# Fitting an antibody to a helix-and-loop surface of DnaJ

The surface this binder covers combines a helical face, rich in charged and aromatic side chains, with a short strand and a cysteine-bearing loop near the N-terminus. It belongs to the molecular chaperone DnaJ from Bacillaceae, and the sequence may represent just one domain. Every structure and binding effect here comes from computation, not experiment.

Target sequence: MGICRDCFDGKIYDEHHQQYENLDREIIRLTEVSHFSYEEAFKRAIRLYPAVKNCPECNGTGKIGD

Starting antibody Fv: VH: QVQLQQPGSELVRPGASVKLSCKASGYDVDPGAMHWVKQRPGQGLEWIGNIDLEEGDANYNEKFKRKATLTVDTSSNTAYMELSSLTSEDSAVYFCTVYGLYYWGQGTSVTVSS VL: DVVMTQTPLSLPVSLGDQASISCRSSQSFSPRDGLINLHWYLQKPGQSPKLLIYKVKIRFSGVPDRFSGSGSGTDFTLKISRVEAEDLGVYFCSQKLGGLTTFGGGTKLEIK

Predicted structure:
Amino acid sequence: MGICRDCFDGKIYDEHHQQYENLDREIIRLTEVSHFSYEEAFKRAIRLYPAVKNCPECNGTGKIGD
Amino acid sequence: QVQLQQPGSELVRPGASVKLSCKASGYDVDPGAMHWVKQRPGQGLEWIGNIDLEEGDANYNEKFKRKATLTVDTSSNTAYMELSSLTSEDSAVYFCTVYGLYYWGQGTSVTVSS
Amino acid sequence: DVVMTQTPLSLPVSLGDQASISCRSSQSFSPRDGLINLHWYLQKPGQSPKLLIYKVKIRFSGVPDRFSGSGSGTDFTLKISRVEAEDLGVYFCSQKLGGLTTFGGGTKLEIK
Repeated sequence: MGICRDCFDGKIYDEHHQQYENLDREIIRLTEVSHFSYEEAFKRAIRLYPAVKNCPECNGTGKIGD
Repeated sequence: QVQLQQPGSELVRPGASVKLSCKASGYDVDPGAMHWVKQRPGQGLEWIGNIDLEEGDANYNEKFKRKATLTVDTSSNTAYMELSSLTSEDSAVYFCTVYGLYYWGQGTSVTVSS
Repeated sequence: DVVMTQTPLSLPVSLGDQASISCRSSQSFSPRDGLINLHWYLQKPGQSPKLLIYKVKIRFSGVPDRFSGSGSGTDFTLKISRVEAEDLGVYFCSQKLGGLTTFGGGTKLEIK
């Protein structure tokens, strides 16, 4: 049982979502201007722009190895 | 669609300074930081630094810390890079770029000649 | 300092060939660190770089599907399935780690 390394807690970008560009740009802003880590930037940005889908590697669980 | 306007060329003397501009327009979300990139003729790309277009905080590649000074005029959405103590090694095209280097200006060709 | 090593330096092709360009980072990326900010650009003579692929494998708007990106860890590849005349130029990779951006040295795609 391990943490899925392809996603953040089972979530990945949905590049077909109408808010995807806003999510991507907000993450860029948070990391470049506010100096958040990518993990923290992702967590903050998805609250504003939830352009995410379940990770296919772990089926949204965030865990693998069973 | 974001557009970055840069002057086409600058001819300057050794030992002088030059201030290059990059005006951002046409964006629908905050583009974040403005980055500056140097390219000598026939050479690769070097990242100089970036500046927050809203608050003016700048970060520099250590190689350029004594060469370049980044500023911004938020009222006109124009970023500036001043290059000081110019030598022939500063002759290059200087690009501005935004959205984490997604969109690029056309570059300003700086020629330092005696 | 992170070093990006790009190979080959020159890649002669005939139109319609497949092409493959490699970029290697001196530091390993973890996919869970989120977004691998490894991007690919094409620069034609006299032009600015144009973004082709961002975050390893995502095609930028308007980029034909003959361009694809892959890789993980330290090794990344850009592939062109059928080279067209408009694809000729110099390809660069870039990465962003710790607030610093570095570029590969470039690969010139040219007619043999």

Binder residues carry the prefix H: for the heavy chain or L: for the light chain, and target residues carry none. Numbering runs sequentially along each chain and follows no antibody scheme.

In the starting model, the heavy chain meets Asp24, Arg25, Ile28, Glu32 and Val33. The light chain reaches Tyr13, Tyr20 and Tyr38, with CDR-L1 extending to Arg5. Each trial makes one swap in the incumbent, the best design so far, and is judged against it.

## Trial 1: H:p.Tyr99Arg

Q: After H:p.Tyr99Arg in CDR-H3, does the binder hold the target more or less avidly?

A: More avidly, the prediction says. The tyrosine rests against Arg25, and the arginine puts a positive charge beside that same residue, which would normally be a drawback.

The light chain also rearranges. L:Arg32 gains a salt bridge to Asp9 but loses its backbone hydrogen bond with Arg5. L:Leu35 moves from Tyr13 to Asp6, L:Ile36 meets Tyr38, and L:Lys55 loses its hydrogen bond to Tyr13. These mixed changes offer no clear explanation for the gain. The variant becomes the incumbent.

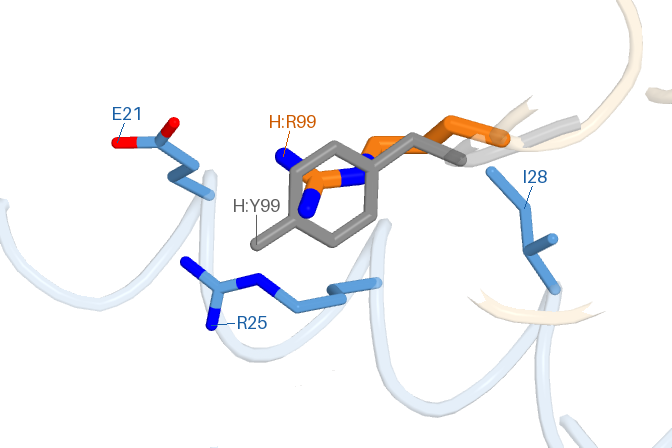
H:p.Tyr99Arg beside Glu21, Arg25 and Ile28, with the old side chain gray, the new one orange and target residues blue. Each close-up shows one of several predicted models, with close polar atoms joined by dashes; a bond that most other predictions lack is treated as absent in the text.

## Trial 2: L:p.Ser30Glu

Q: Where does L:p.Ser30Glu, in CDR-L1, land relative to the incumbent?

A: About on par in predicted binding. The serine has no stable partner in the incumbent, and the glutamate only grazes Arg5, so the opposite charges form no salt bridge. Elsewhere, H:Val29 gains contact with Arg25, while L:Pro31 leaves Arg5 and L:Leu35 leaves Asp6. The serine stays.

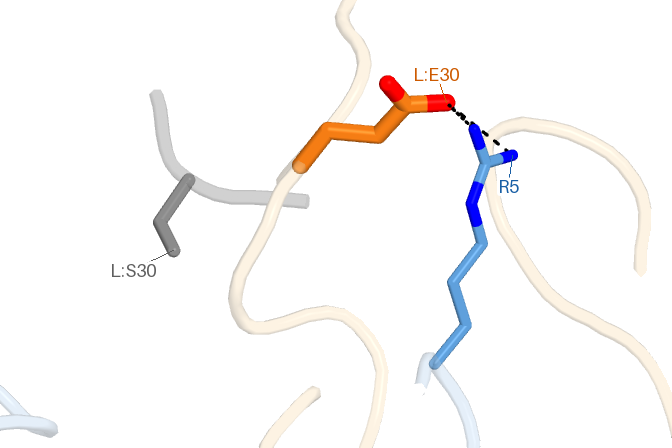
L:p.Ser30Glu near Arg5, with the old binder overlaid on the new pose.

## Trial 3: H:p.Arg99Asn

Q: Is binding better after H:p.Arg99Asn, or not?

A: It is not; the prediction is worse. Asparagine removes the like-charge pairing with Arg25, but it only brushes Arg25 and Ile28. Although H:Val29 meets Arg25, L:Leu35 loses Asp6 and L:Ile36 loses Tyr38. The short side chain may lack the reach this position needs, and the arginine is kept.

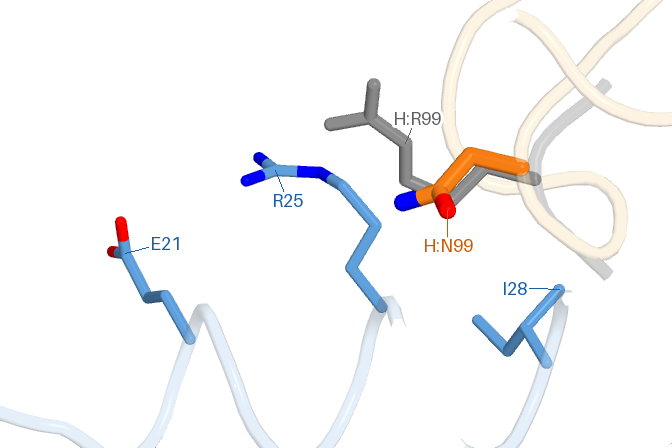
H:p.Arg99Asn with Glu21, Arg25 and Ile28.

## Trial 4: L:p.Tyr54Trp

Q: Is L:p.Tyr54Trp, in the light-chain framework, worth making?

A: Probably not; binding is predicted to fall sharply. The tyrosine both lies against Tyr20 and hydrogen-bonds to it. Tryptophan touches Tyr20 and Glu21 but loses that bond, and the contacts of L:Leu35 with Asp6 and L:Ile36 with Tyr38 disappear too. A larger ring apparently cannot make up for a well-placed hydroxyl, and its bulk may disturb the fit. The tyrosine remains.

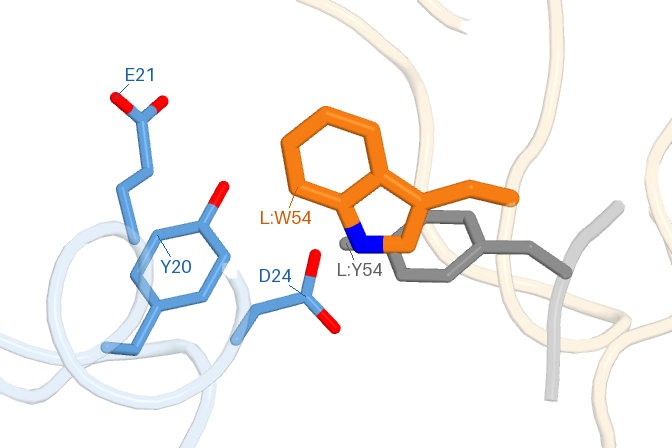
L:p.Tyr54Trp with Tyr20, Glu21 and Asp24.

## Trial 5: H:p.Arg99Gly

Q: What verdict does H:p.Arg99Gly earn for binding the target?

A: Strongly unfavourable; predicted binding drops a long way. The variant cannot be placed on the target reliably, so its contacts cannot be read. Glycine removes the whole side chain next to Arg25 and frees the backbone, which may leave CDR-H3 poorly supported. The incumbent stands.

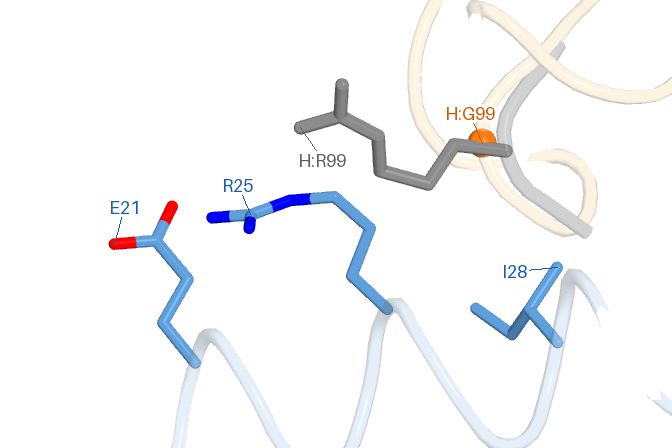
H:p.Arg99Gly near Glu21, Arg25 and Ile28, with the variant overlaid on the earlier design's pose.

## Trial 6: H:p.Gly100Tyr

Q: With H:p.Gly100Tyr in CDR-H3, is the target bound more or less avidly?

A: Less avidly, by prediction. Glycine only skims Ile28 and Glu32, and the much larger tyrosine does no more. H:Arg99 gains contact with Ile28, but H:Asp30 comes close to the similarly charged Glu26. The loop may need glycine's small size or backbone freedom here, and it keeps that residue.

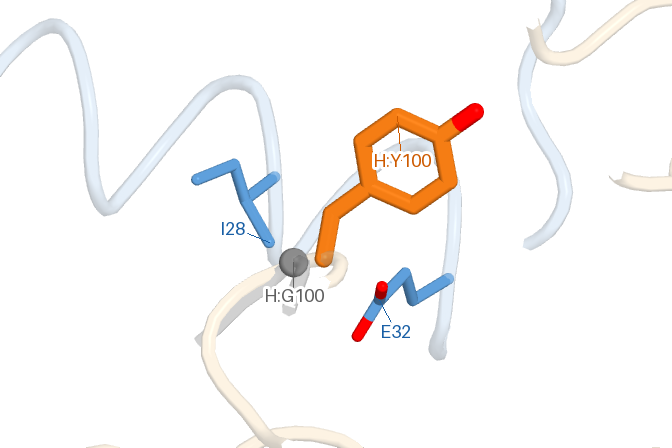
H:p.Gly100Tyr beside Ile28 and Glu32.

## Trial 7: H:p.Arg99Gln

Q: Where does H:p.Arg99Gln stand against the incumbent?

A: Roughly level, as modelled. Glutamine lies against Arg25 without bringing a like charge. H:Val29 also meets Arg25, while L:Leu35 loses Asp6.

Glutamine is one methylene longer than asparagine and holds up where asparagine and glycine do not. Since tyrosine also trails arginine, the position seems to favor a long, flexible polar side chain, with charge optional. A tie leaves the arginine in place.

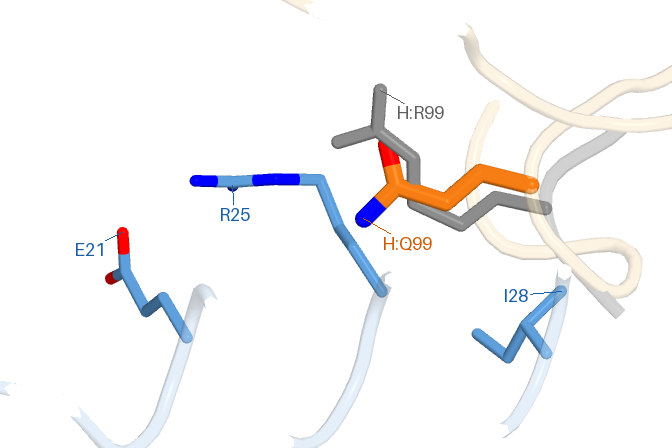
H:p.Arg99Gln with Glu21, Arg25 and Ile28.

## Trial 8: L:p.Gly34Ile

Q: Does L:p.Gly34Ile, in CDR-L1, improve binding or not?

A: Yes, predicted binding improves. Glycine makes no lasting contact, whereas isoleucine nestles among Cys7, Phe8, Ile12, Tyr13 and Phe42. Covering this largely nonpolar patch with a branched hydrocarbon probably drives the gain.

Next door, L:Asp33 settles against Arg5, forming a salt bridge and a backbone-to-backbone hydrogen bond. In exchange, L:Pro31 loses Arg5, L:Leu35 loses Asp6 and L:Ile36 loses Tyr38. This variant is the new incumbent.

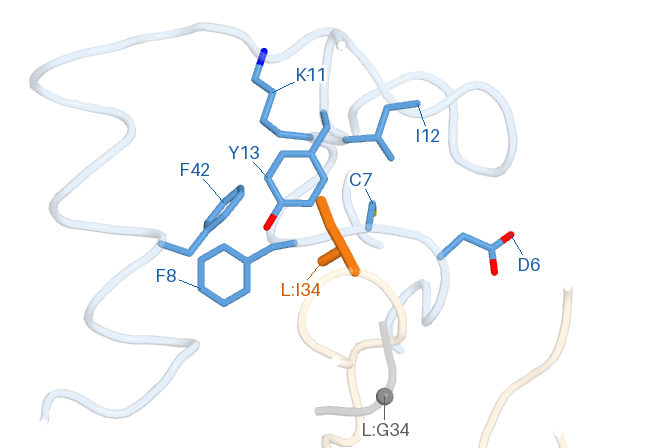
L:p.Gly34Ile among Asp6, Cys7, Phe8, Lys11, Ile12, Tyr13 and Phe42, with the old binder overlaid on the new pose.

## Trial 9: H:p.Tyr27Trp

Q: Would H:p.Tyr27Trp in CDR-H1 be worthwhile?

A: Not for binding; little change is expected. Tyrosine sits at the fringe of the interface, just reaching Arg25, and tryptophan finds no consistent partner. Extra aromatic surface seems to do little when it has nothing to cover. The swap is set aside.

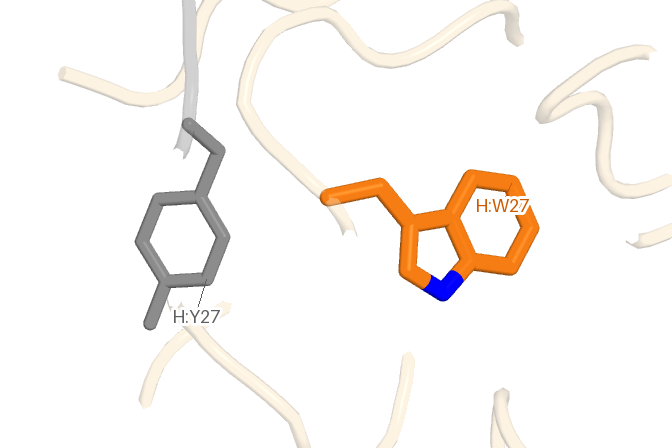
H:p.Tyr27Trp with the old binder overlaid on the new pose and no target residue near enough to draw.

## Trial 10: H:p.Gly100His

Q: How should H:p.Gly100His be judged for binding?

A: Unfavourably; computed binding goes down. Where glycine only skims Ile28 and Glu32, histidine presses against Ile28, hydrogen-bonds to Tyr38 and uses its backbone to bond with Glu32. The backbone of H:Ala33 also bonds to Glu32, though L:Lys96 loses contact with Tyr38.

These mostly added contacts do not explain the decline. Both rings tried here do worse than glycine, which hints at a cost in crowding or loop shape. Glycine stays.

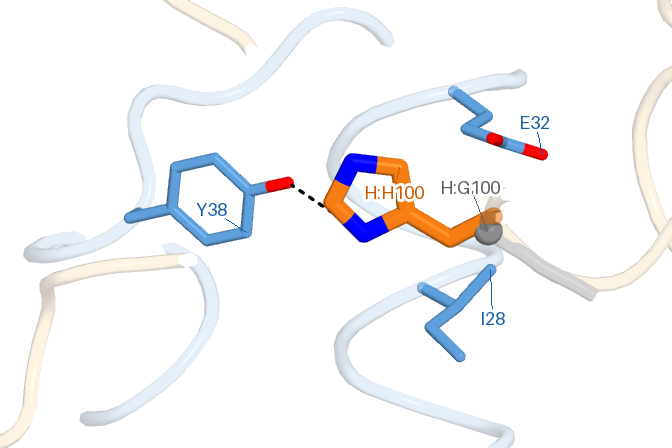
H:p.Gly100His with Ile28, Glu32 and Tyr38.

## Trial 11: H:p.Arg99Gln

Q: With L:Ile34 now present, does H:p.Arg99Gln make binding more or less avid?

A: Apparently neither; predicted binding looks unchanged. In this incumbent, the arginine lies along Arg25 and hydrogen-bonds to the backbone of Glu21. Glutamine only grazes Arg25 and Ile28, and L:Lys96 loses Tyr38. Relief from charge repulsion may offset the lost contacts. The arginine is again retained.

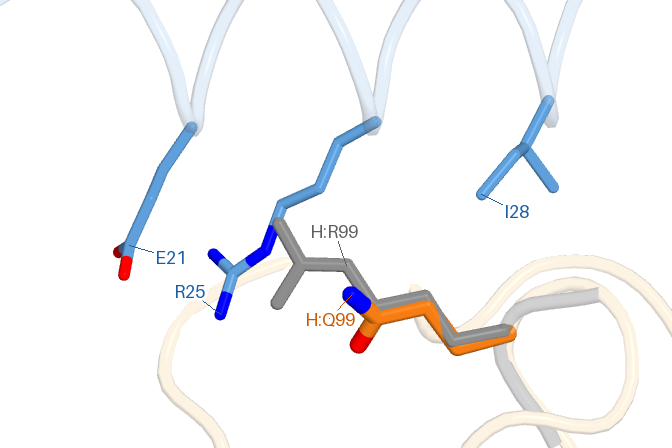
H:p.Arg99Gln near Glu21, Arg25 and Ile28.

## Trial 12: L:p.Leu35Phe

Q: Where does L:p.Leu35Phe, in CDR-L1, rank beside the incumbent?

A: Above it in predicted binding. The leucine by now rests on Glu39 and Phe42. Phenylalanine keeps those partners and adds Phe8 and Tyr38, so its broad ring plausibly fills this aromatic cluster better.

L:Arg32 also gains hydrogen bonds to the backbone of Cys4 and Cys7. Meanwhile, L:Ile34 gives up Phe8, L:Lys55 loses a hydrogen bond to Tyr13, and L:Lys96 leaves Tyr38. The variant takes over as incumbent.

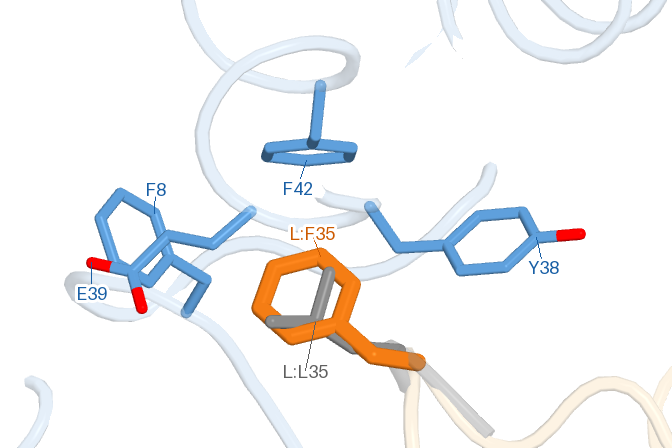
L:p.Leu35Phe among Phe8, Tyr38, Glu39 and Phe42.

## Trial 13: L:p.Asn37Met

Q: Is binding any better with L:p.Asn37Met in CDR-L1?

A: No better; it is predicted to stay about the same. Both side chains lean on Tyr38, suggesting that this contact accepts a polar or a nonpolar partner. L:Lys55 gains a hydrogen bond to Tyr20, while H:His35 loses its close packing with Glu32. The asparagine is kept.

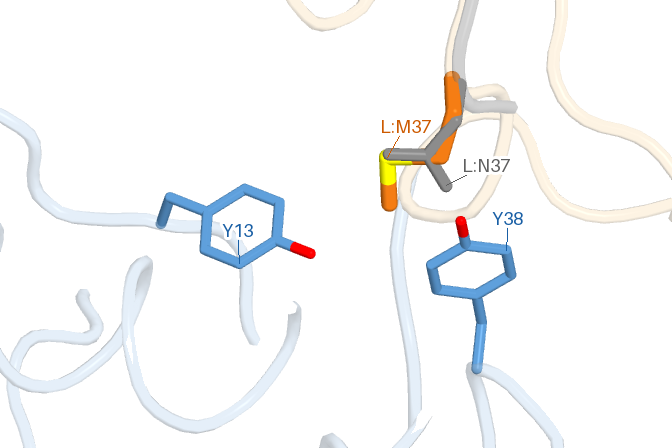
L:p.Asn37Met with Tyr13 and Tyr38.

## Trial 14: H:p.Asn59Asp

Q: Is H:p.Asn59Asp in CDR-H2 worth adopting?

A: Not for binding, which is expected to hold steady. Asparagine lightly touches Glu32 and the target's His35. Aspartate forms a hydrogen bond to that histidine, but the salt bridge between L:Lys96 and Glu32 is lost. The two effects may cancel, and the incumbent is unchanged.

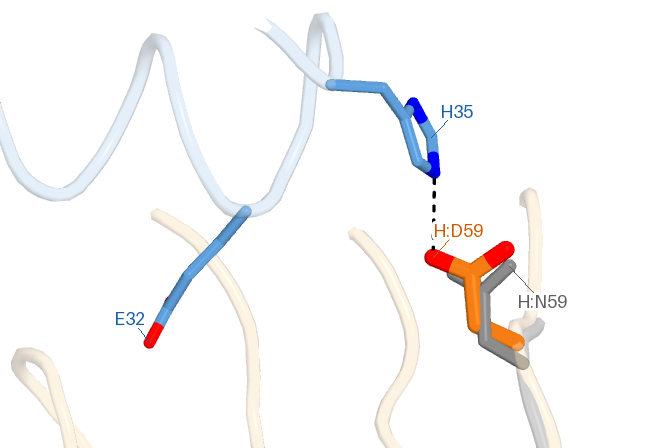
H:p.Asn59Asp near the target's Glu32 and His35.

## Trial 15: L:p.Arg32Tyr

Q: What is the verdict on L:p.Arg32Tyr in CDR-L1?

A: Neutral; modelled binding is essentially flat. Arginine hydrogen-bonds to the backbone of Cys4 and Cys7 and lies against Phe8. Tyrosine gives up those bonds but covers Ile3 as well as Phe8. Nonpolar contact seems able to replace the polar ones without surpassing them, so the arginine remains.

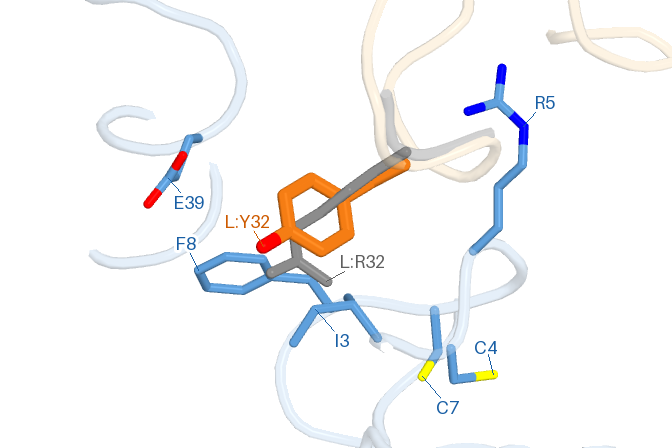
L:p.Arg32Tyr with Ile3, Cys4, Arg5, Cys7, Phe8 and Glu39.

## Trial 16: L:p.Gly99Leu

Q: After L:p.Gly99Leu in CDR-L3, is binding more or less avid?

A: Neither, as far as the prediction shows. Glycine has no regular partner, while leucine reaches the target's His35, and H:Arg99 gains contact with Ile28. Touching a polar loop residue probably buries too little nonpolar surface to matter. The swap is not carried forward.

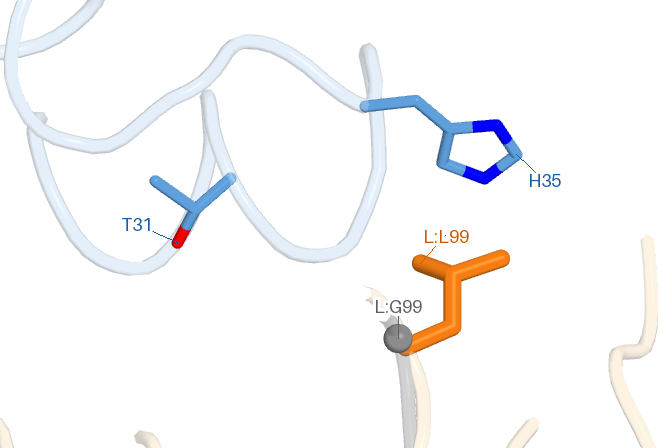
L:p.Gly99Leu near the target's Thr31 and His35.

## Trial 17: L:p.Pro31Glu

Q: Where does L:p.Pro31Glu, in CDR-L1, fall relative to the incumbent?

A: Alongside it in predicted binding. Proline makes only slight contact with Arg5. After the swap, the backbones of L:Glu31 and L:Ser30 both hydrogen-bond to Arg5, but the new carboxylate forms no salt bridge. Losing proline's rigidity may offset the added bonds. The proline stays.

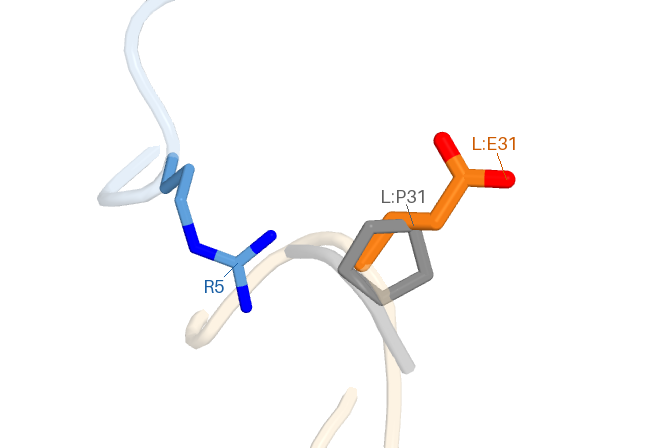
L:p.Pro31Glu beside Arg5.

## The resulting design

The best design carries H:p.Tyr99Arg, L:p.Gly34Ile and L:p.Leu35Phe. It is predicted to bind far better than the starting antibody, and its interface is modelled with confidence.

Final sequences: VH: QVQLQQPGSELVRPGASVKLSCKASGYDVDPGAMHWVKQRPGQGLEWIGNIDLEEGDANYNEKFKRKATLTVDTSSNTAYMELSSLTSEDSAVYFCTVRGLYYWGQGTSVTVSS VL: DVVMTQTPLSLPVSLGDQASISCRSSQSFSPRDIFINLHWYLQKPGQSPKLLIYKVKIRFSGVPDRFSGSGSGTDFTLKISRVEAEDLGVYFCSQKLGGLTTFGGGTKLEIK

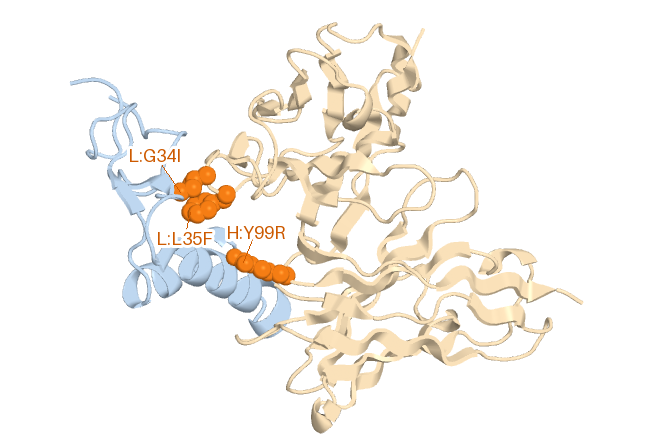
The whole final complex, with the target pale blue, the binder pale orange and side chains that differ from the start shown as orange spheres.

## What this target wants from a binder

The predictions favor hydrophobic side chains at the tip of CDR-L1. The branched L:Ile34 covers Cys7, Ile12, Tyr13 and Phe42, and the aromatic L:Phe35 sits among Phe8, Tyr38, Glu39 and Phe42. Beside them, L:Arg32 and L:Asp33 hydrogen-bond to the backbone of the N-terminal loop, although tyrosine serves about as well at L:32.

Along the helical face, the models favor tyrosine at L:54 for its hydrogen bond to Tyr20, and a long, flexible polar residue, arginine or glutamine, at H:99 next to Arg25. Asp24 pairs with H:Tyr102 and L:Lys55, Glu32 pairs with H:His35 and L:Lys96, and H:Asp52 rests against Val33. Those binder positions are never swapped, so their importance is inferred from contacts alone.

The predictions argue against tryptophan at L:54, short side chains at H:99 and rings in place of H:Gly100. They show no real gain from acids near Arg5 or the target's His35, or from more bulk at H:27, L:37 or L:99. Added size is favored where it fills the nonpolar patch around Phe8 and Phe42.